Mutating a nanobody against a DUF3783 domain protein

The nanobody covers a surface built from helices, short stretches of strand and loops, including the C-terminal tail, of a DUF3783 domain-containing protein from Eubacteriales. Hydrophobic side chains lie among charged ones across this patch. Every structure and every effect on binding described here comes from computation, not from experiment.

Target sequence: MGMLLAYELEKGTERELKDLAAALGHQVKIVGSSNYGDPLGYVAGIAGFKKSGIRDTEGKLGSEMLVFCGLDREAMDLLLAGLRERKLQIPLKAVITPHNIQWTSRMLYQELKKEHETMTAMKKSPL

Starting nanobody: QVQLQESGGGLVQPGGSLRLSCAASGTKIIDNDLGWYRQAPGKERELVASIDEDDDKNYAESVEGRFTISRDNVKNTLYLQMNSLKPEDTAMYYCRDFLYQSWGQGTQVTVSS

The predicted pose of the binder on its target:
């Protein structure tokens, strides 16, 4: 059983994600801006992680983001296939890892957004 | 966890070709956004090619038309075909999985007479 952290999803996308997650036996947490300054481990409900005590004041992230926690390889494969089948396009996606678990949601968003913008600014391969 | 292993680098003459491979384990790459970065001595690591979950491909201007990114989902392997190599392509090349934010160890490409 895994945890999906959902950020600023469009309402229809959020509903479809919740349906998919329930079908696969995973929980969905809708993360509000008051928690964007907390460690990802805390936001995901992992024992041993505490609220930062510092409220994020920068407001909305500005894009949809989906973060995965506690899914093994097979569960992750099924979930990603489900997103594809339902055509749920969420460009900013990441897995919680030992390296990023102490990052805040804001920090993770900034890294994902930077990489995404770099990719979209590059030239597509024409004919 | 997720591991990426690059191979296929080496020494090649200008105008030559190499194919880099990045074998992935711990994830299926079919649904992941993936890329190749390179880092030349004294320079920052730069993204040279990317492929998304829909097989949409993007290239840095400096390599467009010469490099081709692709993947084999059965072998769970990302490729970079590099043709018409130039001395300025000399760098350490790294595989990147954007979903897991993972790097490989890199494979050296050296283009020299």
């Amino acid at each position: 059983m895994g945890m999906l952290l959902a950020y600023e999803l469009e309402k229809g996308t959020e509903r479809e994600l919740k349906d998919l997650a329930a079908a696969l036996g995973h929980q969905v947490k809708i993360v509000g801006s008051s928690n964007y300054g907390d460690p990802l481990g805390y936001v995901a409900g992992i024992a041993g992680f505490k609220k930062s005590g510092i409220r994020d004041t920068e407001g909305k992230l500005g894009s949809e983001m989906l973060v995965f926690c506690g899914l093994d390889r097979e569960a992750m494969d099924l979930l990603l296939a489900g997103l594809r089948e339902r055509k749920l396009q969420i460009p900013l996606k990441a897995v919680i890892t030992p390296h990023n678990i102490q990052w805040t949601s804001r920090m993770l968003y900034q890294e994902l957004k930077k990489e995404h913008e770099t990719m979209t600014a590059m030239k597509k391969s024409p004919l | 966890q997720v591991q990426l292993q690059e191979s296929g680098g080496g020494l090649v003459q200008p105008g030559g070709s190499l194919r880099l491979s990045c074998a992935a384990s711990g994830t299926k790459i079919i649904d992941n956004d993936l890329g190749w970065y390179r880092q030349a001595p004294g320079k920052e690591r730069e993204l040279v090619a990317s492929i998304d979950e829909d097989d949409d491909k993007n290239y840095a201007e400096s390599v467009e038309g010469r490099f081709t990114i692709s993947r084999d989902n059965v072998k769970n392997t990302l490729y970079l075909q590099m043709n018409s190599l130039k001395p300025e392509d000399t760098a350490m090349y790294y595989c990147r999985d954007f979903l897991y934010q993972s790097w490989g160890q890199g494979t050296q490409v050296t283009v020299s007479s």

Numbering is sequential along each chain and follows no antibody scheme. Residues are the nanobody's unless marked as the target's. Each variant is made from and compared with the reference, the best design so far, which begins as the starting nanobody.

In CDR3, F98 lies against target E115 and M119, and Q101 hydrogen-bonds to target N100. What do F98N and Q101W do?

Prediction: Computed binding goes down sharply. W101 reaches target W103, L108, E111 and L112, but N98 only grazes the surface. Losing the ring at 98 may outweigh the new contacts, or the tryptophan may itself fit poorly.

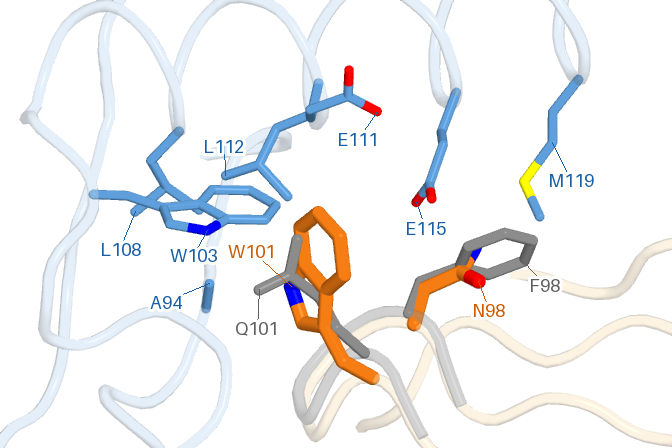
F98N and Q101W near target W103, E115 and M119, with old side chains gray, new ones orange and target residues blue. Each close-up shows one of several predicted models, with close polar atoms joined by dashes; a bond that most other predictions lack is treated as absent in the text.

Y59 in CDR2 touches target S125 and makes a backbone hydrogen bond with target K123. L99 in CDR3 bonds likewise to target V95 and nestles among target F68, M76 and K93 to V95. How do Y59A and L99F fare?

Prediction: The variant ranks lower. Both backbone bonds survive, but A59 loses target S125, F99 meets only target L80 and V95, and the salt bridge from K28 to target D77 disappears. Phenylalanine may be the wrong shape for leucine's niche.

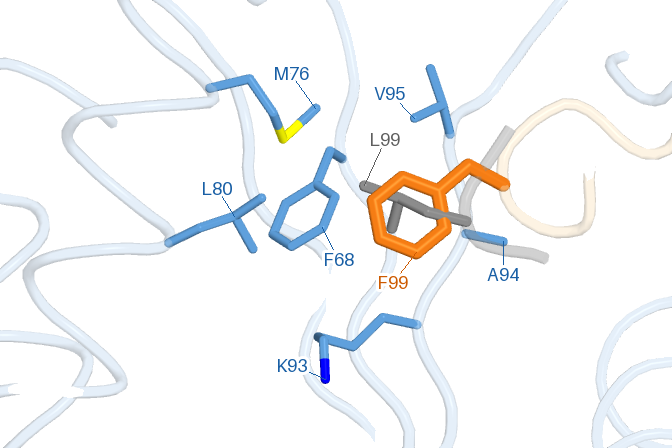
L99F among target F68, M76, L80 and V95.

I30 in CDR1 brushes target R84, while Y100 in CDR3 rests on target V95. What follows from I30V and Y100E?

Prediction: Binding is predicted to weaken. V30 has no lasting contact, E100 only skims target V95 and T97, and neighboring L99 loses some packing. A carboxylate probably suits this hydrophobic spot poorly.

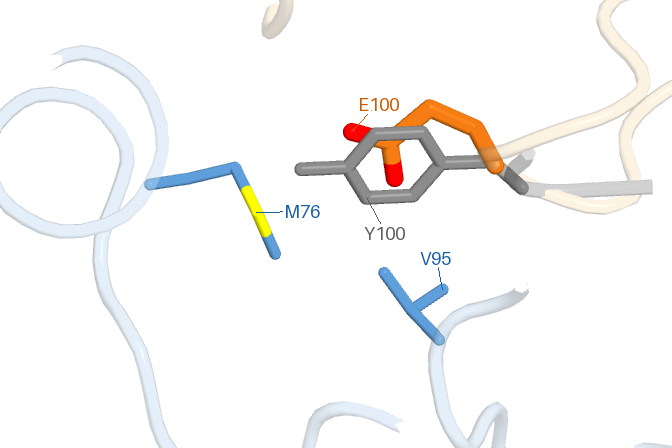
Y100E beside target M76 and V95.

D31 in CDR1 touches target L80 and forms a salt bridge with target R84, and N58 in CDR2 contacts target M122. What about D31N with N58R?

Prediction: Computed binding goes up, and this variant becomes the reference. R58 runs along target T120 and M122 to K124, hydrogen-bonding to the backbone of target T120 and M122. N31 gives up its salt bridge, but E53 and D54 now engage target R84. Arginine's reach and hydrogen-bond donors plausibly help, though neither mutation is tested alone.

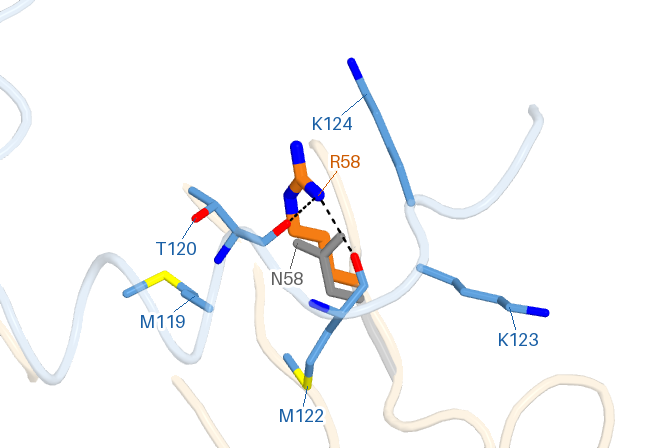
N58R with target T120, M122, K123 and K124.

K57 in CDR2 pairs its backbone with target S125, next to R58 and its bonds to the tail. How do K57T and R58K compare?

Prediction: The variant is less likely to bind, by the model. T57 loses the pairing, and K58 touches target M122 and K123 without arginine's hydrogen bonds. Positive charge alone seems insufficient at 58.

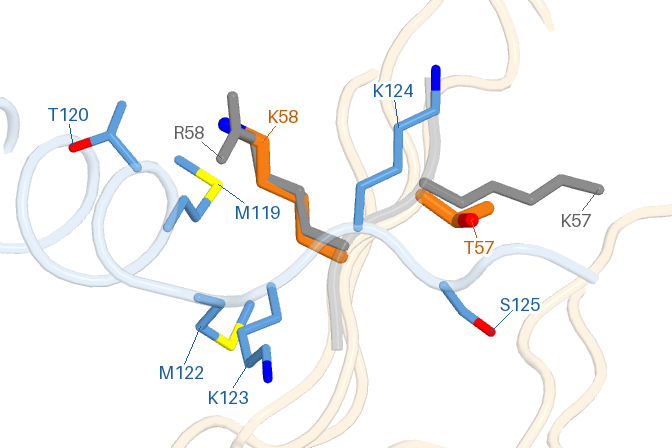
K57T and R58K along target T120 and M122 to S125.

D56 in CDR2 forms a salt bridge with target K124, and L99 sits against target F68 and the K93 to V95 strand. What happens with D56P and L99P?

Prediction: The variant ranks far lower. P56 still touches target K124 but has no charge to pair with it, while P99 keeps a backbone bond to target V95 and loses leucine's packing. The vacated niche is a likely cause, and either proline could strain its loop.

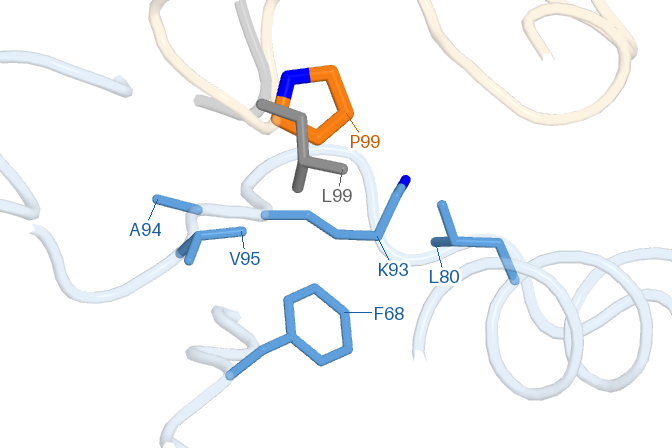
L99P by target F68, K93, A94 and V95.

With D56 paired to target K124 and Y100 resting on target V95, what do D56N and Y100M bring?

Prediction: Computed binding is about the same, and the reference stays. Both new residues touch the same partners, although the salt bridge is gone. That bridge appears dispensable, and methionine seems an adequate stand-in for tyrosine.

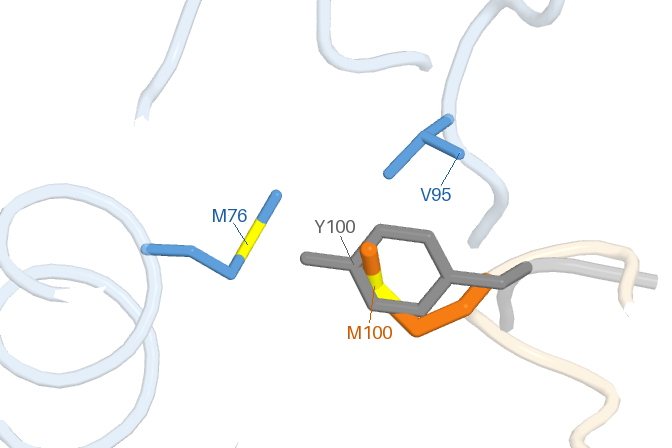
Y100M next to target M76 and V95.

In CDR1, K28 forms a salt bridge with target D77, and N32 scarcely reaches target L80. What is the effect of K28G and N32Y?

Prediction: The variant is predicted to bind more tightly and becomes the reference, with D31N and N58R retained. Y32 lies against target L80 and K93 and hydrogen-bonds to that lysine. A ring with a polar tip suits such a mixed patch and probably more than repays the lost bridge, though glycine may also help the loop settle.

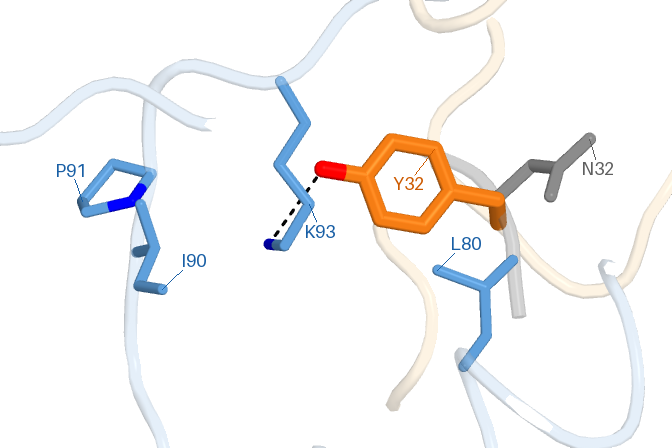
N32Y near target L80, I90, P91 and K93.

D33 in CDR1 grazes target M119, which S50 in CDR2 contacts. Where do D33F and S50Y rank?

Prediction: They rank lower. Both rings meet target M119, and Y50 adds target M122, but R58 loses its hydrogen bonds to the tail. The added bulk may displace the arginine.

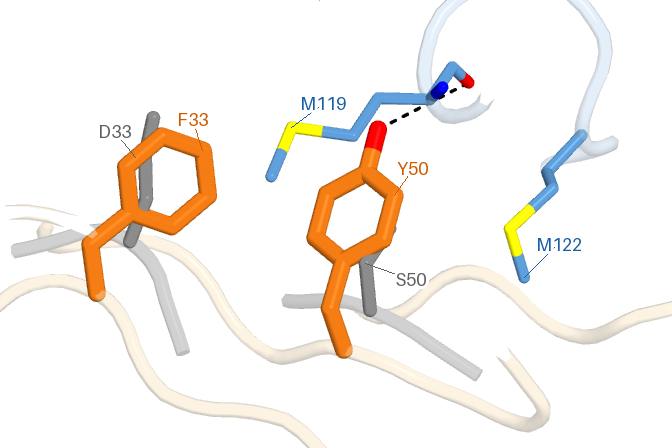
D33F and S50Y at target M119 and M122.

R58 spreads along the target's tail and bonds to its backbone, while F98 covers target E115 and M119. What comes of R58N and F98G?

Prediction: Computed binding falls steeply. N58 touches only target M122 and K123, G98 makes little contact, and K57 and Y59 lose their backbone bonds to the tail. Two parts of the interface appear to loosen together.

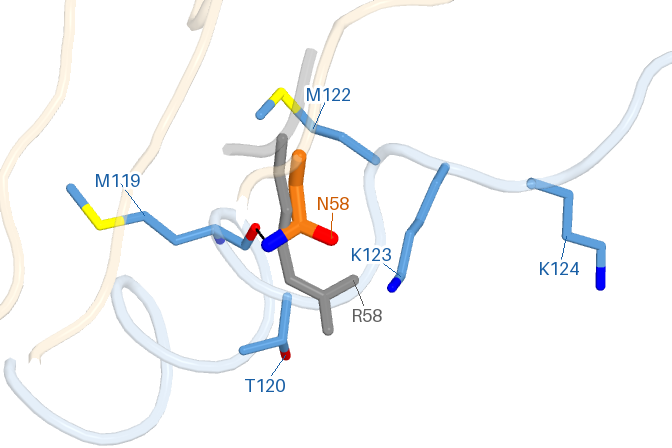
R58N beside target M119, T120 and M122 to K124.

D33 hardly meets target M119, whereas F98 lies against target E115 and M119. How does the model treat D33V and F98Y?

Prediction: The rank is essentially unchanged, so the reference stands. V33 contacts target M119 and Y98 keeps phenylalanine's partners, although framework Y37 loses its hydrogen bond to target E115. Either ring seems to serve at 98.

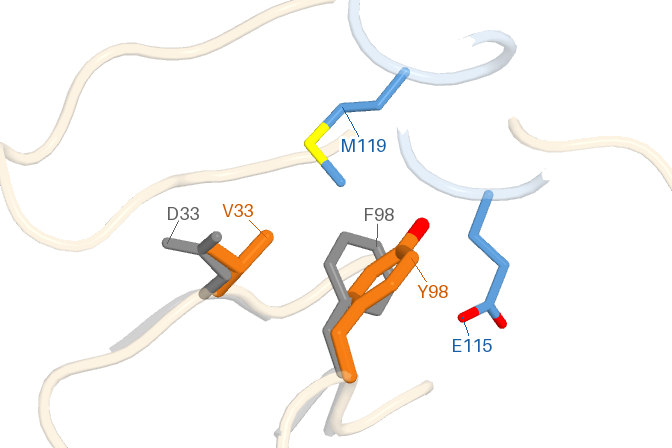
D33V and F98Y with target E115 and M119.

S50 touches target M119, and Y100 touches target V95. What results from S50M and Y100L?

Prediction: The variant is predicted to bind much more weakly. Both positions keep their partners, while R58 loses packing against target T120 and Q101 its bond to target N100. These modest changes do not explain so large a drop.

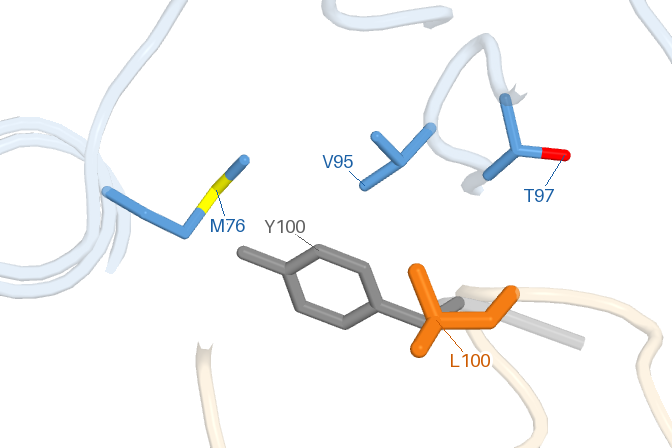
Y100L near target M76, V95 and T97.

G28 makes glancing contact with target R73, and Y100 leans on target V95. What do G28E and Y100E change?

Prediction: By the model, the variant is far less likely to bind. E28 remains marginal, and E100 touches target V95 and T97, but L99 loses its packing with target F68, A94 and V95. Glutamate at 100 again seems to unsettle its neighbor.

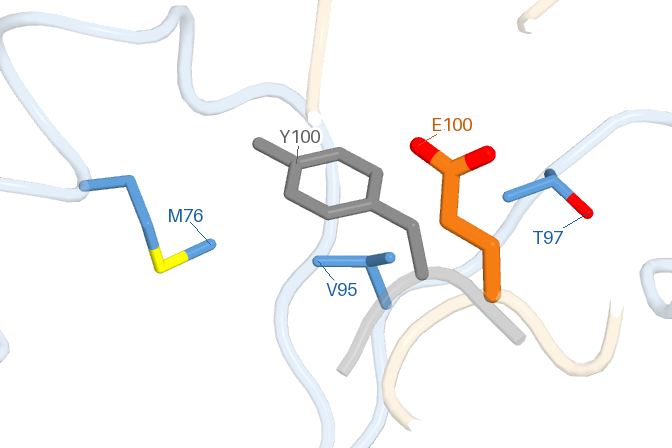
Y100E with target M76, V95 and T97.

Y59 contacts target S125 and the backbone of target K123, and Q101 bonds to target N100. How do Y59Q and Q101W perform?

Prediction: Computed binding goes down. Q59 keeps the backbone bond and hydrogen-bonds to target S125, while W101 spreads over target N100, W103, L108, E111 and L112. The contacts offer no clear reason for the decline.

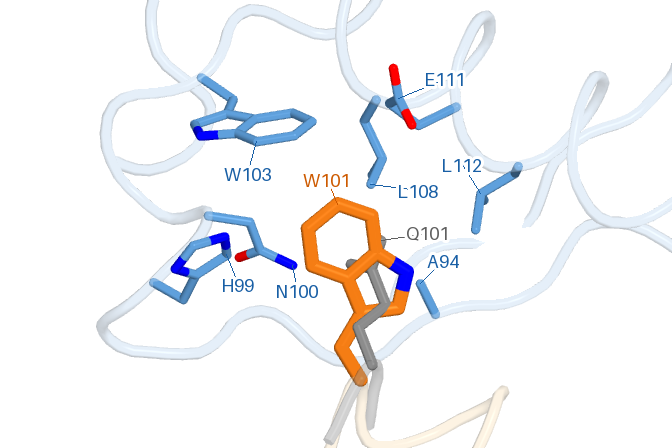
Q101W among target N100, W103, L108, E111 and L112.

In CDR2, D54 forms a salt bridge with target R84, and K57 pairs with the backbone of target S125. What about D54W and K57I?

Prediction: The variant is about as likely to bind, by the model, and is not carried forward. W54 lies on target R84 and Q89, I57 preserves the backbone bond, and E53 gains a salt bridge with target K93. These contacts may offset the lost bridge.

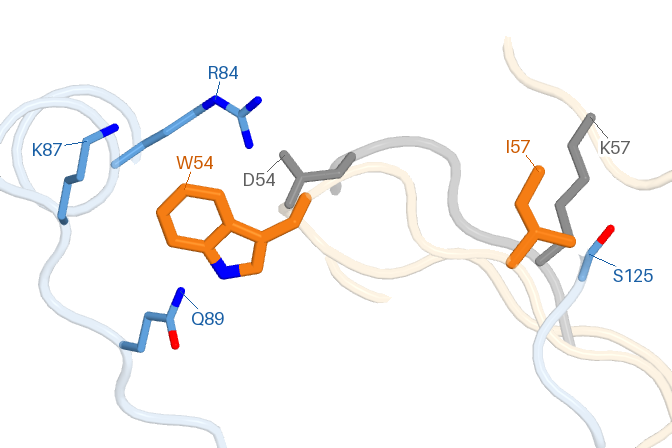
D54W and K57I with target R84, Q89 and S125.

K57 bonds to target S125 through its backbone, and F98 meets target E115 and M119. Where do K57P and F98Y land?

Prediction: They rank roughly level with the reference, which is kept. P57 retains the bond and Y98 the packing, suggesting that position 57 contributes mainly its backbone.

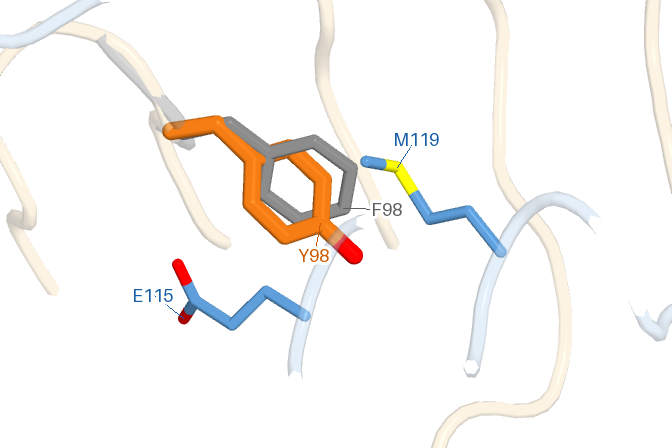
F98Y beside target E115 and M119.

R58 hydrogen-bonds to target T120 and M122, and Q101 to target N100. What follows from R58K and Q101G?

Prediction: Weaker binding is expected. K58 touches target M122 to K124 without those bonds, and G101 has no stable contact. Either loss could matter, though both lysine variants point to a need for arginine's guanidinium group.

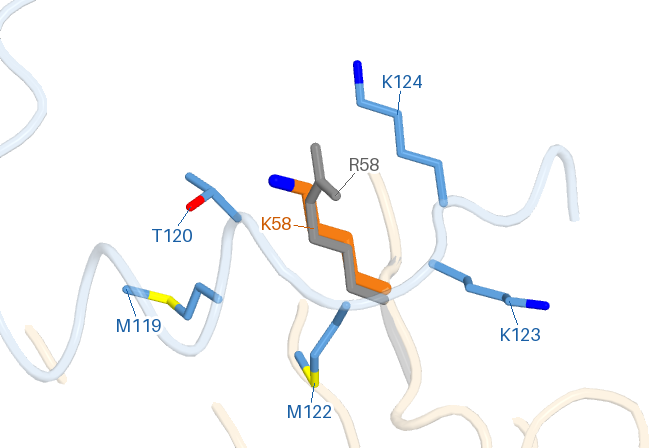
R58K along target T120, M122, K123 and K124.

I30 has no persistent partner in this reference, and D56 pairs with target K124. What do I30V and D56S do?

Prediction: Computed binding holds about steady, and the reference remains. V30 brushes target R73, and S56 only skims target K124. The salt bridge again looks optional, and I30V now seems an unlikely cause of the earlier decline with Y100E.

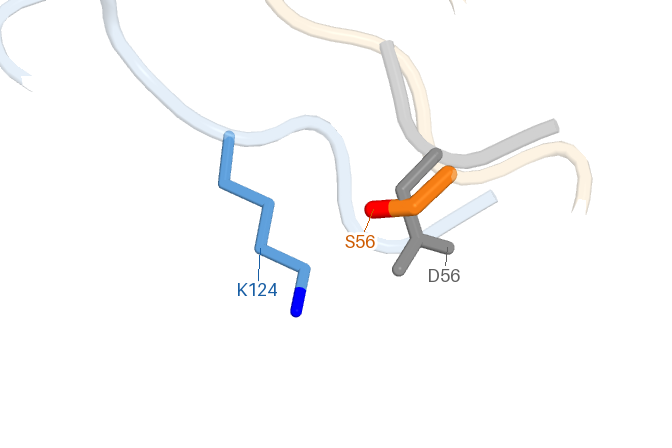
D56S next to target K124.

F98 covers target E115 and M119, and Y100 sits on target V95. How do F98Y and Y100D fare?

Prediction: The variant ranks much lower. Y98 loses target M119, and D100 contacts target T97 in place of V95. Since F98Y is tolerated in other variants, the aspartate is the likelier cause.

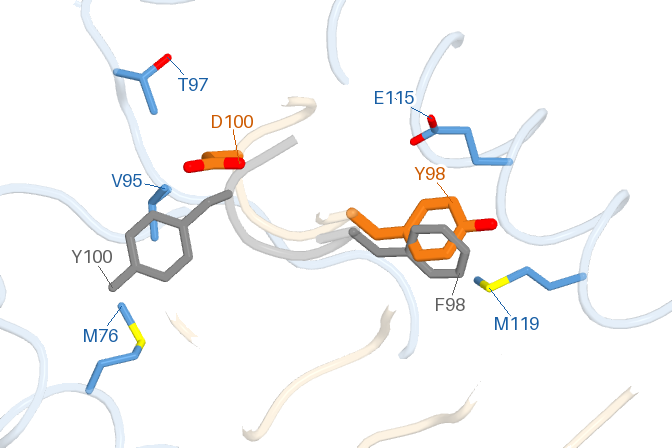
F98Y and Y100D near target V95, T97, E115 and M119.

The best design overall carries K28G, D31N, N32Y and N58R. It ranks far higher than the start, and its interface is predicted with confidence.

Final nanobody: QVQLQESGGGLVQPGGSLRLSCAASGTGIINYDLGWYRQAPGKERELVASIDEDDDKRYAESVEGRFTISRDNVKNTLYLQMNSLKPEDTAMYYCRDFLYQSWGQGTQVTVSS

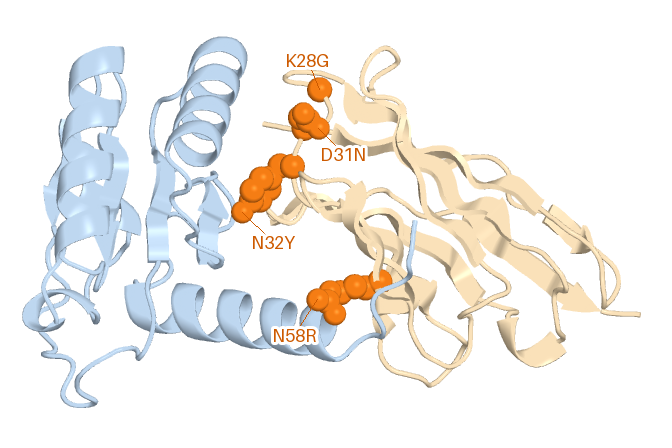
The final complex, with the target pale blue, the nanobody pale orange and side chains that differ from the start as orange spheres.

Because the mutations come in pairs, preferences at single positions are inferences. In CDR3, the predictions favor phenylalanine or tyrosine at 98 over target E115 and M119, leucine at 99 against the target's strand, tyrosine or methionine at 100, and glutamine at 101. In CDR2, they favor arginine at 58 bonding to the target's tail, flanked by backbone pairing from 57 and 59. In CDR1, they favor tyrosine at 32 against target L80 and K93.

Salt bridges from 28, 31, 54 and 56 appear replaceable. The predictions argue against acidic residues at 100, small residues at 98, proline or phenylalanine at 99, lysine or asparagine at 58, and bulky substitutions at 50 or 101, even when these add contacts.